# A minibinder at the surface of a Luteimonas polyketide cyclase

The starting design was a helical minibinder of 81 residues, resting against loops and strands of its target, a polyketide cyclase from Luteimonas (possibly one domain of it).

Target sequence: MQLPDTIASFFAIGNGADPAGLRDCFTANAVVQDERQTHTGIAAIESWLADARAASEWRAEPFGIAGDADHPVVQVHLSGSFPGSPVTLAYRFAMVDGRIAALEIR

Starting binder sequence: SEEEVEKQRNVLLDLVRELVKKTGNAGKAEEVAEKVEKIVEGMEVYKLFPAALFVYRKIKKEDASDKDVKDVLDEIKKLAQ

All structures and binding changes described here came from computational predictions, not measurements.

Binder helix 1 ran along the target stretch from Pro83 to Thr88, hydrogen bonding to its backbone. Helix 3 covered a hydrophobic patch formed by target Leu78, Phe82, Val87 and Leu89, and reached the target's charged Glu35, Arg36 and Arg106. Helix 4 added a salt bridge to target Arg36. Each mutant was built on the current lead, the best design up to that point, and compared with it. All edits were in the binder.

## Helix 1 and the loop around target Pro83

The first mutant was Val11Thr/Leu79Lys. Binder Val11 lay against target Pro83 and Gly84, while Leu79, on helix 4, only grazed target Glu35 and Arg36. The modelled interface was essentially unchanged, and the starting design remained the current lead. Thr11, close to valine in shape, kept the same neighbours. Lys79 formed a salt bridge with Glu35 but also approached the positive Arg36, so attraction and repulsion may have cancelled.

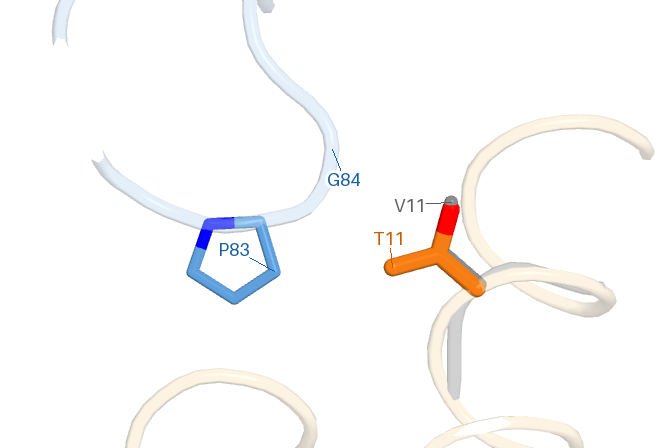
Val11Thr beside target Pro83 and Gly84, with the old side chain gray, the new one orange and target residues blue. Only one of the repeated predictions is pictured each time, with dashes for its possible hydrogen bonds; the discussion ignores those that don't recur across predictions.

Glu4Arg reversed the charge of a helix 1 residue that hydrogen bonded to the backbone of target Thr88. The modelled interface deteriorated sharply. The mutant could not be placed reliably on the target, leaving no contacts to interpret. Glutamate can accept a hydrogen bond from a backbone amide, which arginine's side chain cannot, so an anchor may have been lost.

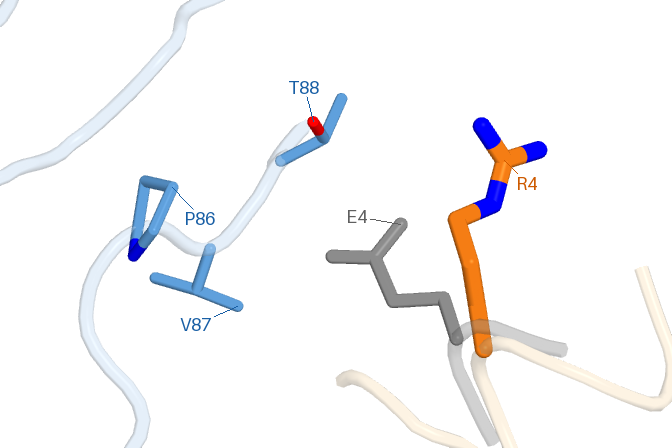
Glu4Arg overlaid on the current lead's pose, near target Pro86, Val87 and Thr88.

Tyr56Trp enlarged a helix 3 ring that rested on target Pro83. The modelled interface improved greatly, and this mutant became the current lead. Binder Trp56 touched the target's Ser56 and Phe82 as well as Pro83, and binder Lys60 gained a hydrogen bond to the backbone of target Ala55. The broader indole ring probably covered surface that tyrosine had left exposed.

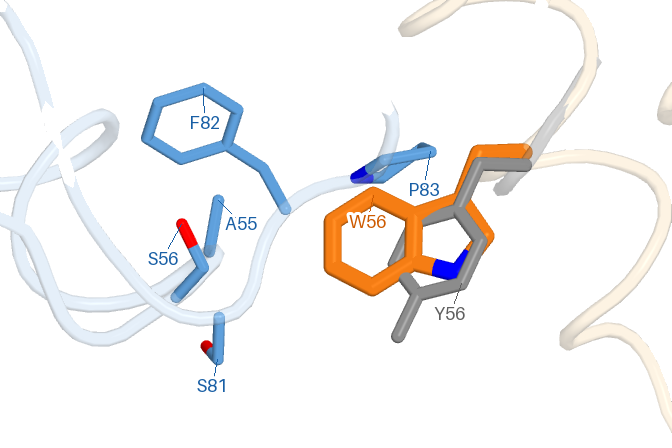
Tyr56Trp among target Ala55, Ser56, Ser81, Phe82 and Pro83.

## Helix 3 opposite target Glu35 and Arg36

Lys47Ser shortened a side chain that lay along target Glu35. The modelled interface deteriorated, so lysine stayed. Ser47 made no lasting contact, and binder Tyr46 lost both its contact with Glu35 and its hydrogen bond to target Arg106. Although binder Arg57 gained a salt bridge to Glu35, this apparently could not replace a long, positive side chain at position 47.

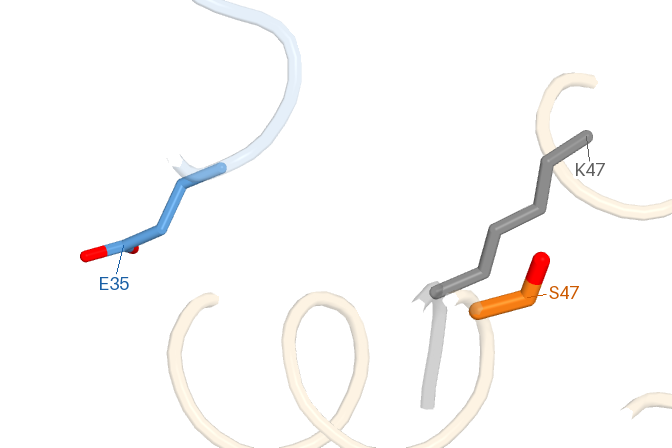
Lys47Ser next to target Glu35.

Lys38Glu/Pro50Gln changed a helix 2 lysine with no stable target contact and a helix 3 proline that touched target Arg36. A large deterioration of the modelled interface followed. Glu38 stayed off the target, and Gln50 merely brushed target Asp34 and Glu35. Binder Phe54 left Arg36, and binder Tyr46 and Lys60 lost their hydrogen bonds. Glutamine may have been too long here, although the charge reversal could also have contributed.

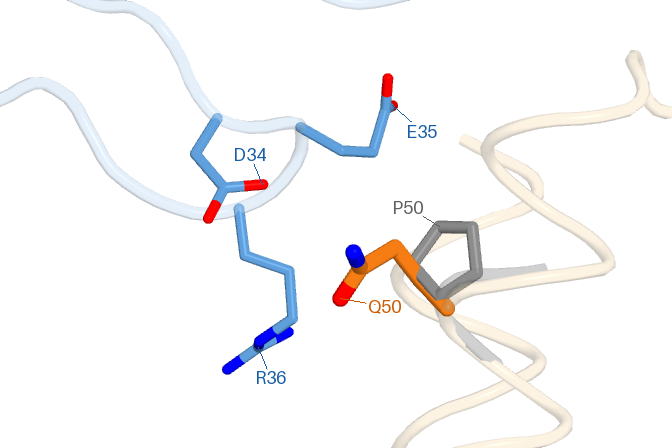
Pro50Gln with target Asp34, Glu35 and Arg36.

In Leu53Ile/Phe54Asp, the leucine had only skimmed target Phe82, whereas the phenylalanine had leaned on target Arg36. The modelled interface deteriorated. Yet Ile53 settled against target Phe82 and Pro83, and Asp54 formed a salt bridge with Arg36, so the contacts did not explain the result. Perhaps an exposed ion pair was worth less than an aromatic face against the arginine.

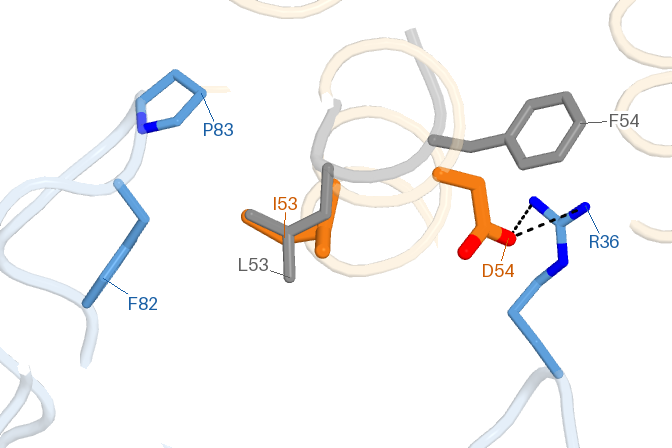
Leu53Ile/Phe54Asp facing target Arg36, Phe82 and Pro83.

Val11Thr/Pro50Ser revisited the valine on target Pro83 and Gly84 and the proline on target Arg36. The modelled interface improved, and both edits joined Trp56 in the current lead. Thr11 kept valine's contacts, Ser50 lay against target Glu35, and binder Gln8 nestled against Gly84, though binder Lys7 lost a hydrogen bond there. A small polar residue may suit position 50 better than proline or the longer glutamine, but neither edit was tested alone.

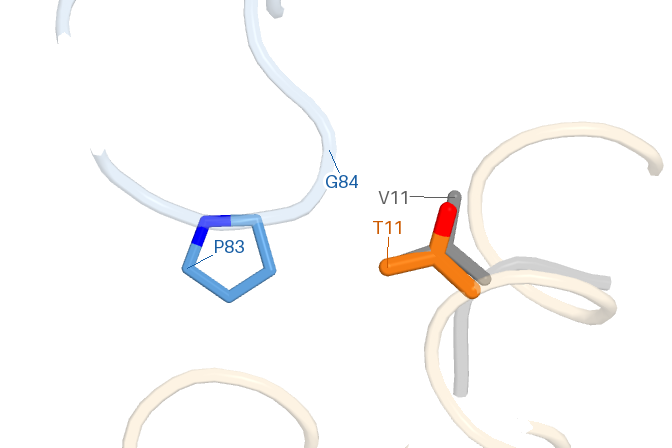
Val11Thr against target Pro83 and Gly84.

## The target's strands and neighbouring loops

Glu4Leu/Lys47His replaced the glutamate bonded to the backbone of target Thr88 and the lysine alongside target Glu35. The modelled interface deteriorated severely. Neither new side chain held on to the target, and binder Tyr46 lost its hydrogen bond to target Arg106. Leucine's side chain cannot hydrogen bond, and histidine is shorter than lysine and mostly neutral. Given the earlier single edits at these positions, both changes plausibly hurt.

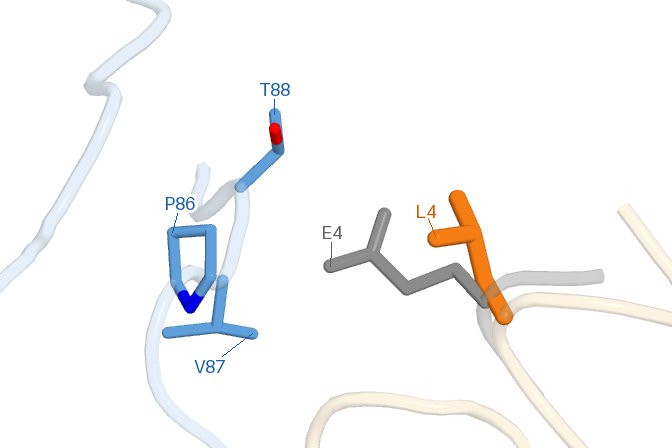
Glu4Leu near target Pro86, Val87 and Thr88.

Next came Tyr46Arg/Glu75Asn. Binder Tyr46 had touched target Glu35 and hydrogen bonded to target Arg106, while binder Glu75 supplied helix 4's salt bridge to target Arg36. Here the modelled interface deteriorated greatly. Arg46 paired with target Asp34 and touched target Glu35, Ile105 and Arg106, but Asn75 made no stable contact. The new ion pair probably could not repay the loss of the original salt bridge and hydrogen bond.

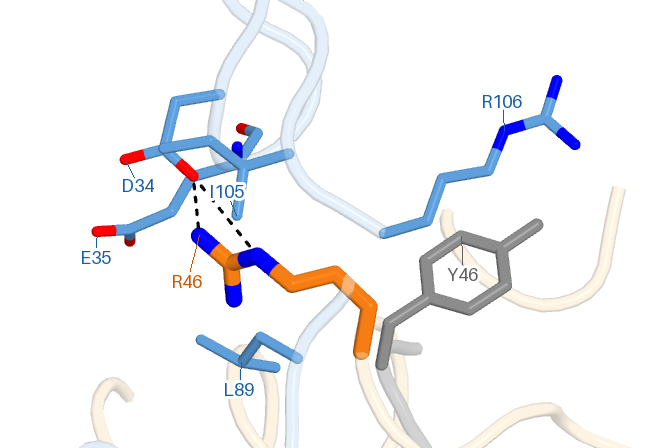
Tyr46Arg amid target Asp34, Glu35, Leu89, Ile105 and Arg106.

Phe49Leu/Phe54Val exchanged aromatic rings for smaller aliphatic groups. Binder Phe49 had sat among target Leu78, Phe82, Val87 and Leu89, and binder Phe54 against target Arg36. The result was a steep deterioration of the modelled interface. Leu49 reached only Phe82, and Val54 had no consistent partner. Hydrophobic character alone seemed insufficient without the reach of the rings.

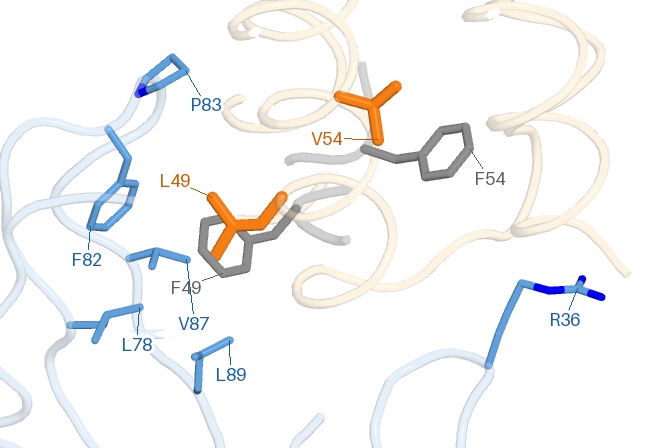
Phe49Leu/Phe54Val with target Arg36, Leu78, Phe82, Pro83, Val87 and Leu89.

Leu15Tyr/Glu75Asp enlarged a helix 1 residue touching target Pro83 and shortened the acid paired with target Arg36. The modelled interface deteriorated markedly. Tyr15 still met Pro83 and Asp75 kept the salt bridge, though it no longer lay snugly against Arg36. Binder Tyr46 lost its hydrogen bond and binder Lys47 left target Glu35, suggesting that one or both size changes had shifted the fit.

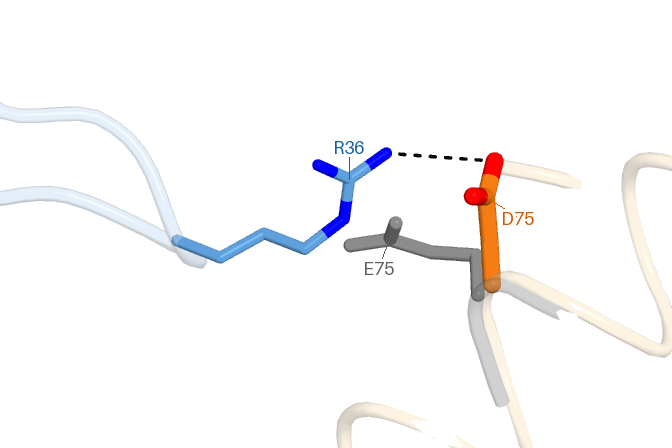
Glu75Asp opposite target Arg36.

Leu15Phe/Phe54Glu altered the same leucine on target Pro83, together with the ring on target Arg36. With this pair the modelled interface deteriorated drastically, and no dependable binding arrangement emerged. Contacts therefore offered no explanation, although an aromatic at position 15 and an acid at position 54 had each appeared in an earlier unfavourable pair.

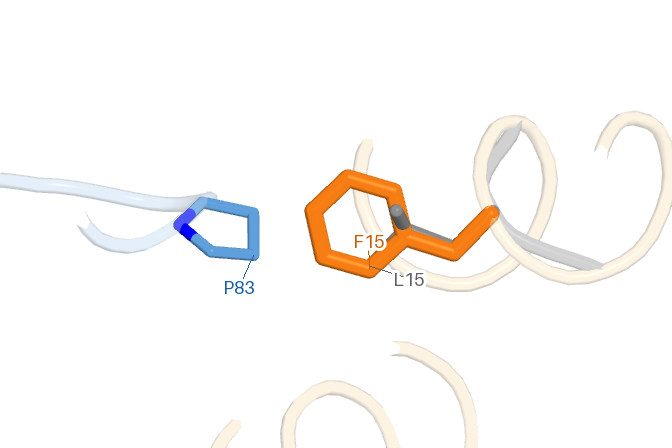
Leu15Phe overlaid on the current lead's pose, beside target Pro83.

## Helix 4 and the surfaces around target Arg36

Lys77Glu/Leu79Lys changed a helix 4 lysine without a regular target partner and a leucine that now rested on target Glu35. The modelled interface improved, and the current lead took on both edits. Glu77 stayed clear of the target, while Lys79 formed a salt bridge with Glu35, still near target Arg36. Binder Glu44 paired with target Arg106 and binder Ser50 hydrogen bonded to Glu35, though binder Glu75 also drew near that acid. Leu79Lys had brought no gain in the first mutant, so the benefit may have depended on Glu77 or on the edits adopted since.

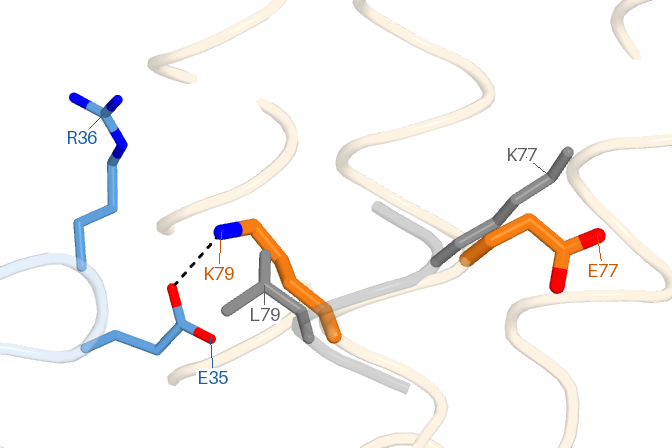
Lys77Glu/Leu79Lys with target Glu35 and Arg36.

Phe54Ser/Lys60Gln replaced the ring against target Arg36 and a lysine that by then scarcely reached target Ala55. The modelled interface deteriorated substantially. Neither new residue engaged the target, and binder Trp56 lost contact with target Ser56. Uncovering Arg36 was a plausible cause, though the two edits could not be separated.

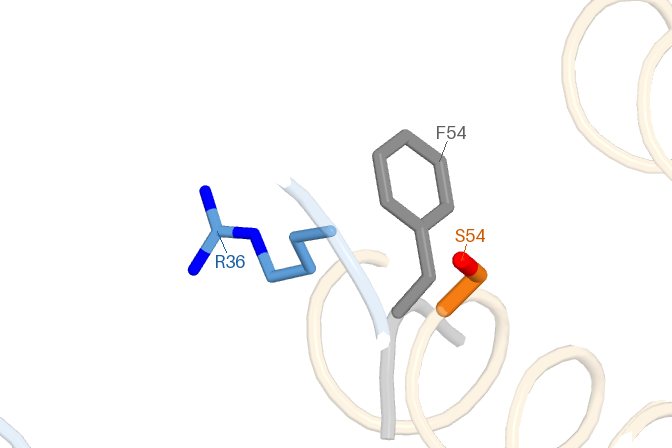
Phe54Ser beside target Arg36.

Tyr46Glu/Phe49Tyr edited the tyrosine touching target Glu35 and Arg106 and the phenylalanine in the hydrophobic patch. This brought a major deterioration of the modelled interface. Glu46 touched Arg106 without forming a salt bridge, Tyr49 missed target Leu78, and binder Glu44 and Ser50 lost their polar bonds. Repulsion from Glu35 and a hydroxyl among nonpolar residues could both have been costly.

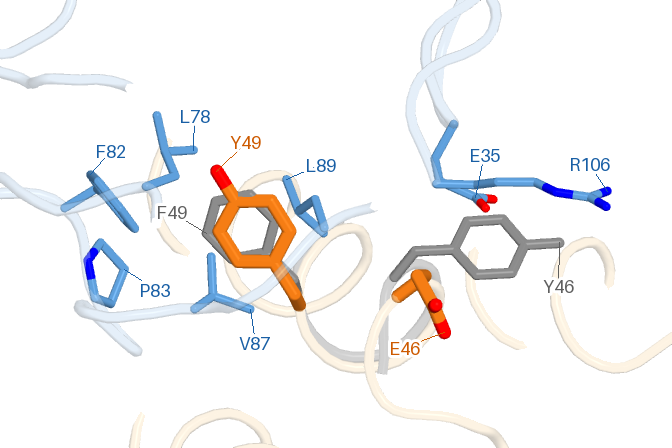
Tyr46Glu/Phe49Tyr with target Glu35, Leu78, Phe82, Pro83, Val87, Leu89 and Arg106.

In Gln8Arg/Phe54Met, the glutamine had hydrogen bonded to the backbone of target Gly84, and the phenylalanine had covered target Arg36. The modelled interface deteriorated by a wide margin. Arg8 kept that bond, added another to the backbone of target Pro86 and touched target Val87, but Met54 found no lasting contact. Flexible methionine may have been a poor substitute for a flat ring, or arginine may have displaced the binder.

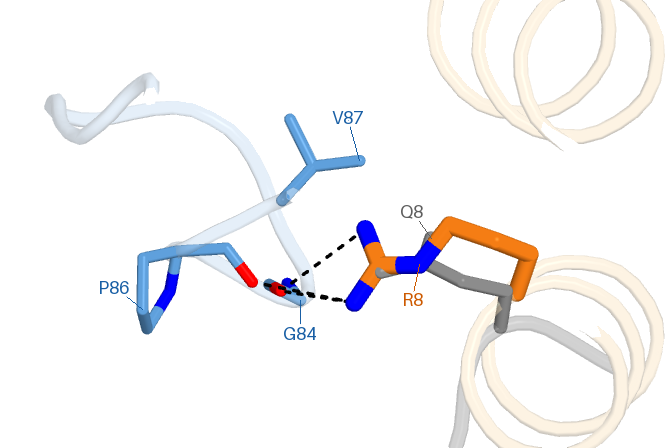
Gln8Arg near target Gly84, Pro86 and Val87.

Glu75Lys reversed the charge of the residue that bridged to target Arg36 and lay near target Glu35. The modelled interface deteriorated heavily. Lys75 hardly reached Arg36, and binder Glu4, Glu44 and Tyr46 lost their polar bonds to the target. This single edit suggested that pairing with Arg36 helped position the whole binder and outweighed any repulsion from Glu35.

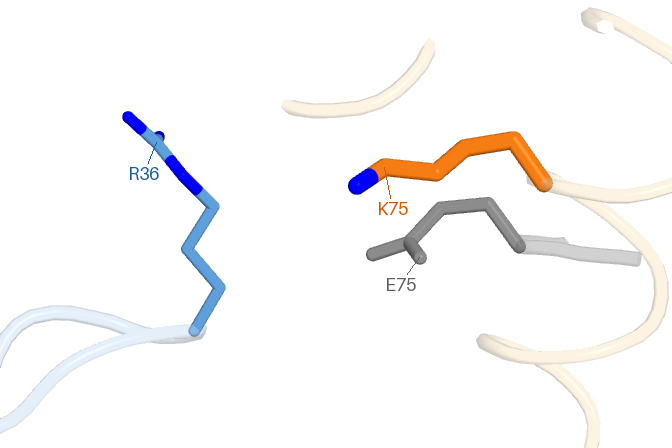
Glu75Lys facing target Arg36.

Phe49Tyr/Lys79Leu added a hydroxyl to the ring in the hydrophobic patch and restored leucine where lysine had paired with target Glu35. The modelled interface deteriorated strongly. Tyr49 retained phenylalanine's neighbours, and Leu79 still touched Glu35, but the salt bridge and binder Ser50's hydrogen bond disappeared. Those losses, burial of the hydroxyl, or both were likely responsible.

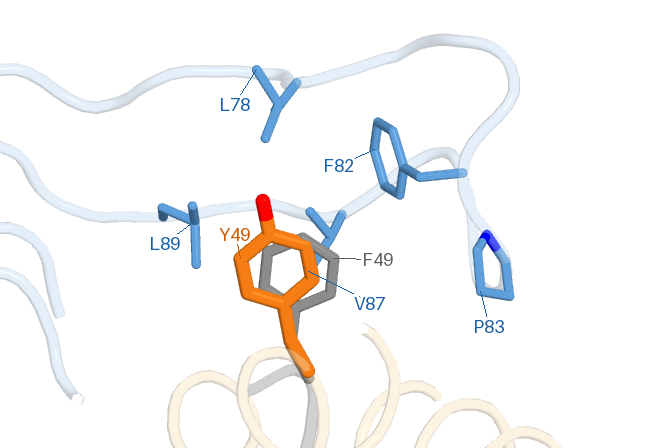
Phe49Tyr among target Leu78, Phe82, Pro83, Val87 and Leu89.

## The interface as a whole

The best design carried Val11Thr/Pro50Ser/Tyr56Trp/Lys77Glu/Leu79Lys. Its modelled interface was confidently predicted and had improved greatly over the start.

Final binder sequence: SEEEVEKQRNTLLDLVRELVKKTGNAGKAEEVAEKVEKIVEGMEVYKLFSAALFVWRKIKKEDASDKDVKDVLDEIEKKAQ

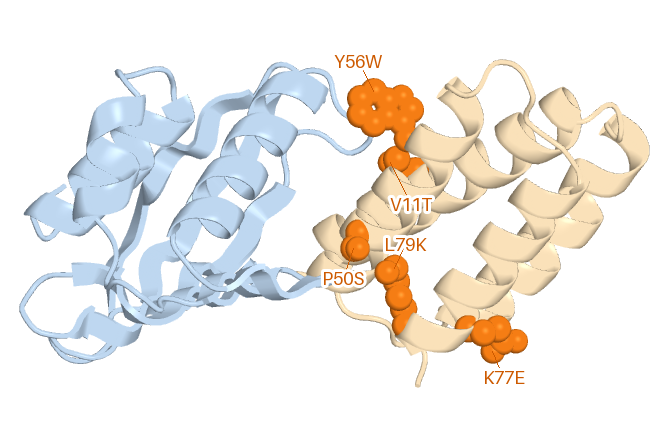
The final complex, with the target pale blue, the binder pale orange and side chains that differ from the start as orange spheres.

The predictions favoured an aromatic face on binder helix 3: Phe49 in the hydrophobic patch, Phe54 against target Arg36, Tyr46 bonded to target Arg106, and Trp56 over target Phe82 and Pro83. Of these, only tryptophan's benefit was isolated by a single edit.

Around those rings, they favoured binder Glu4 at the backbone of target Thr88, binder Glu75 opposite target Arg36, and binder Lys47 beside target Glu35, each supported by a single edit. Paired edits also pointed to a small polar residue at binder position 50 and lysine at 79, while position 11 accepted valine or threonine.

The predictions disfavoured charge reversal at binder positions 4 and 75 and shortening at 47. With less certainty about individual causes, they also argued against removing the rings at 46, 49 or 54, adding a hydroxyl at 49, or placing an aromatic at 15. Mutants that gave up these features fared worse even when they gained a salt bridge or hydrogen bond.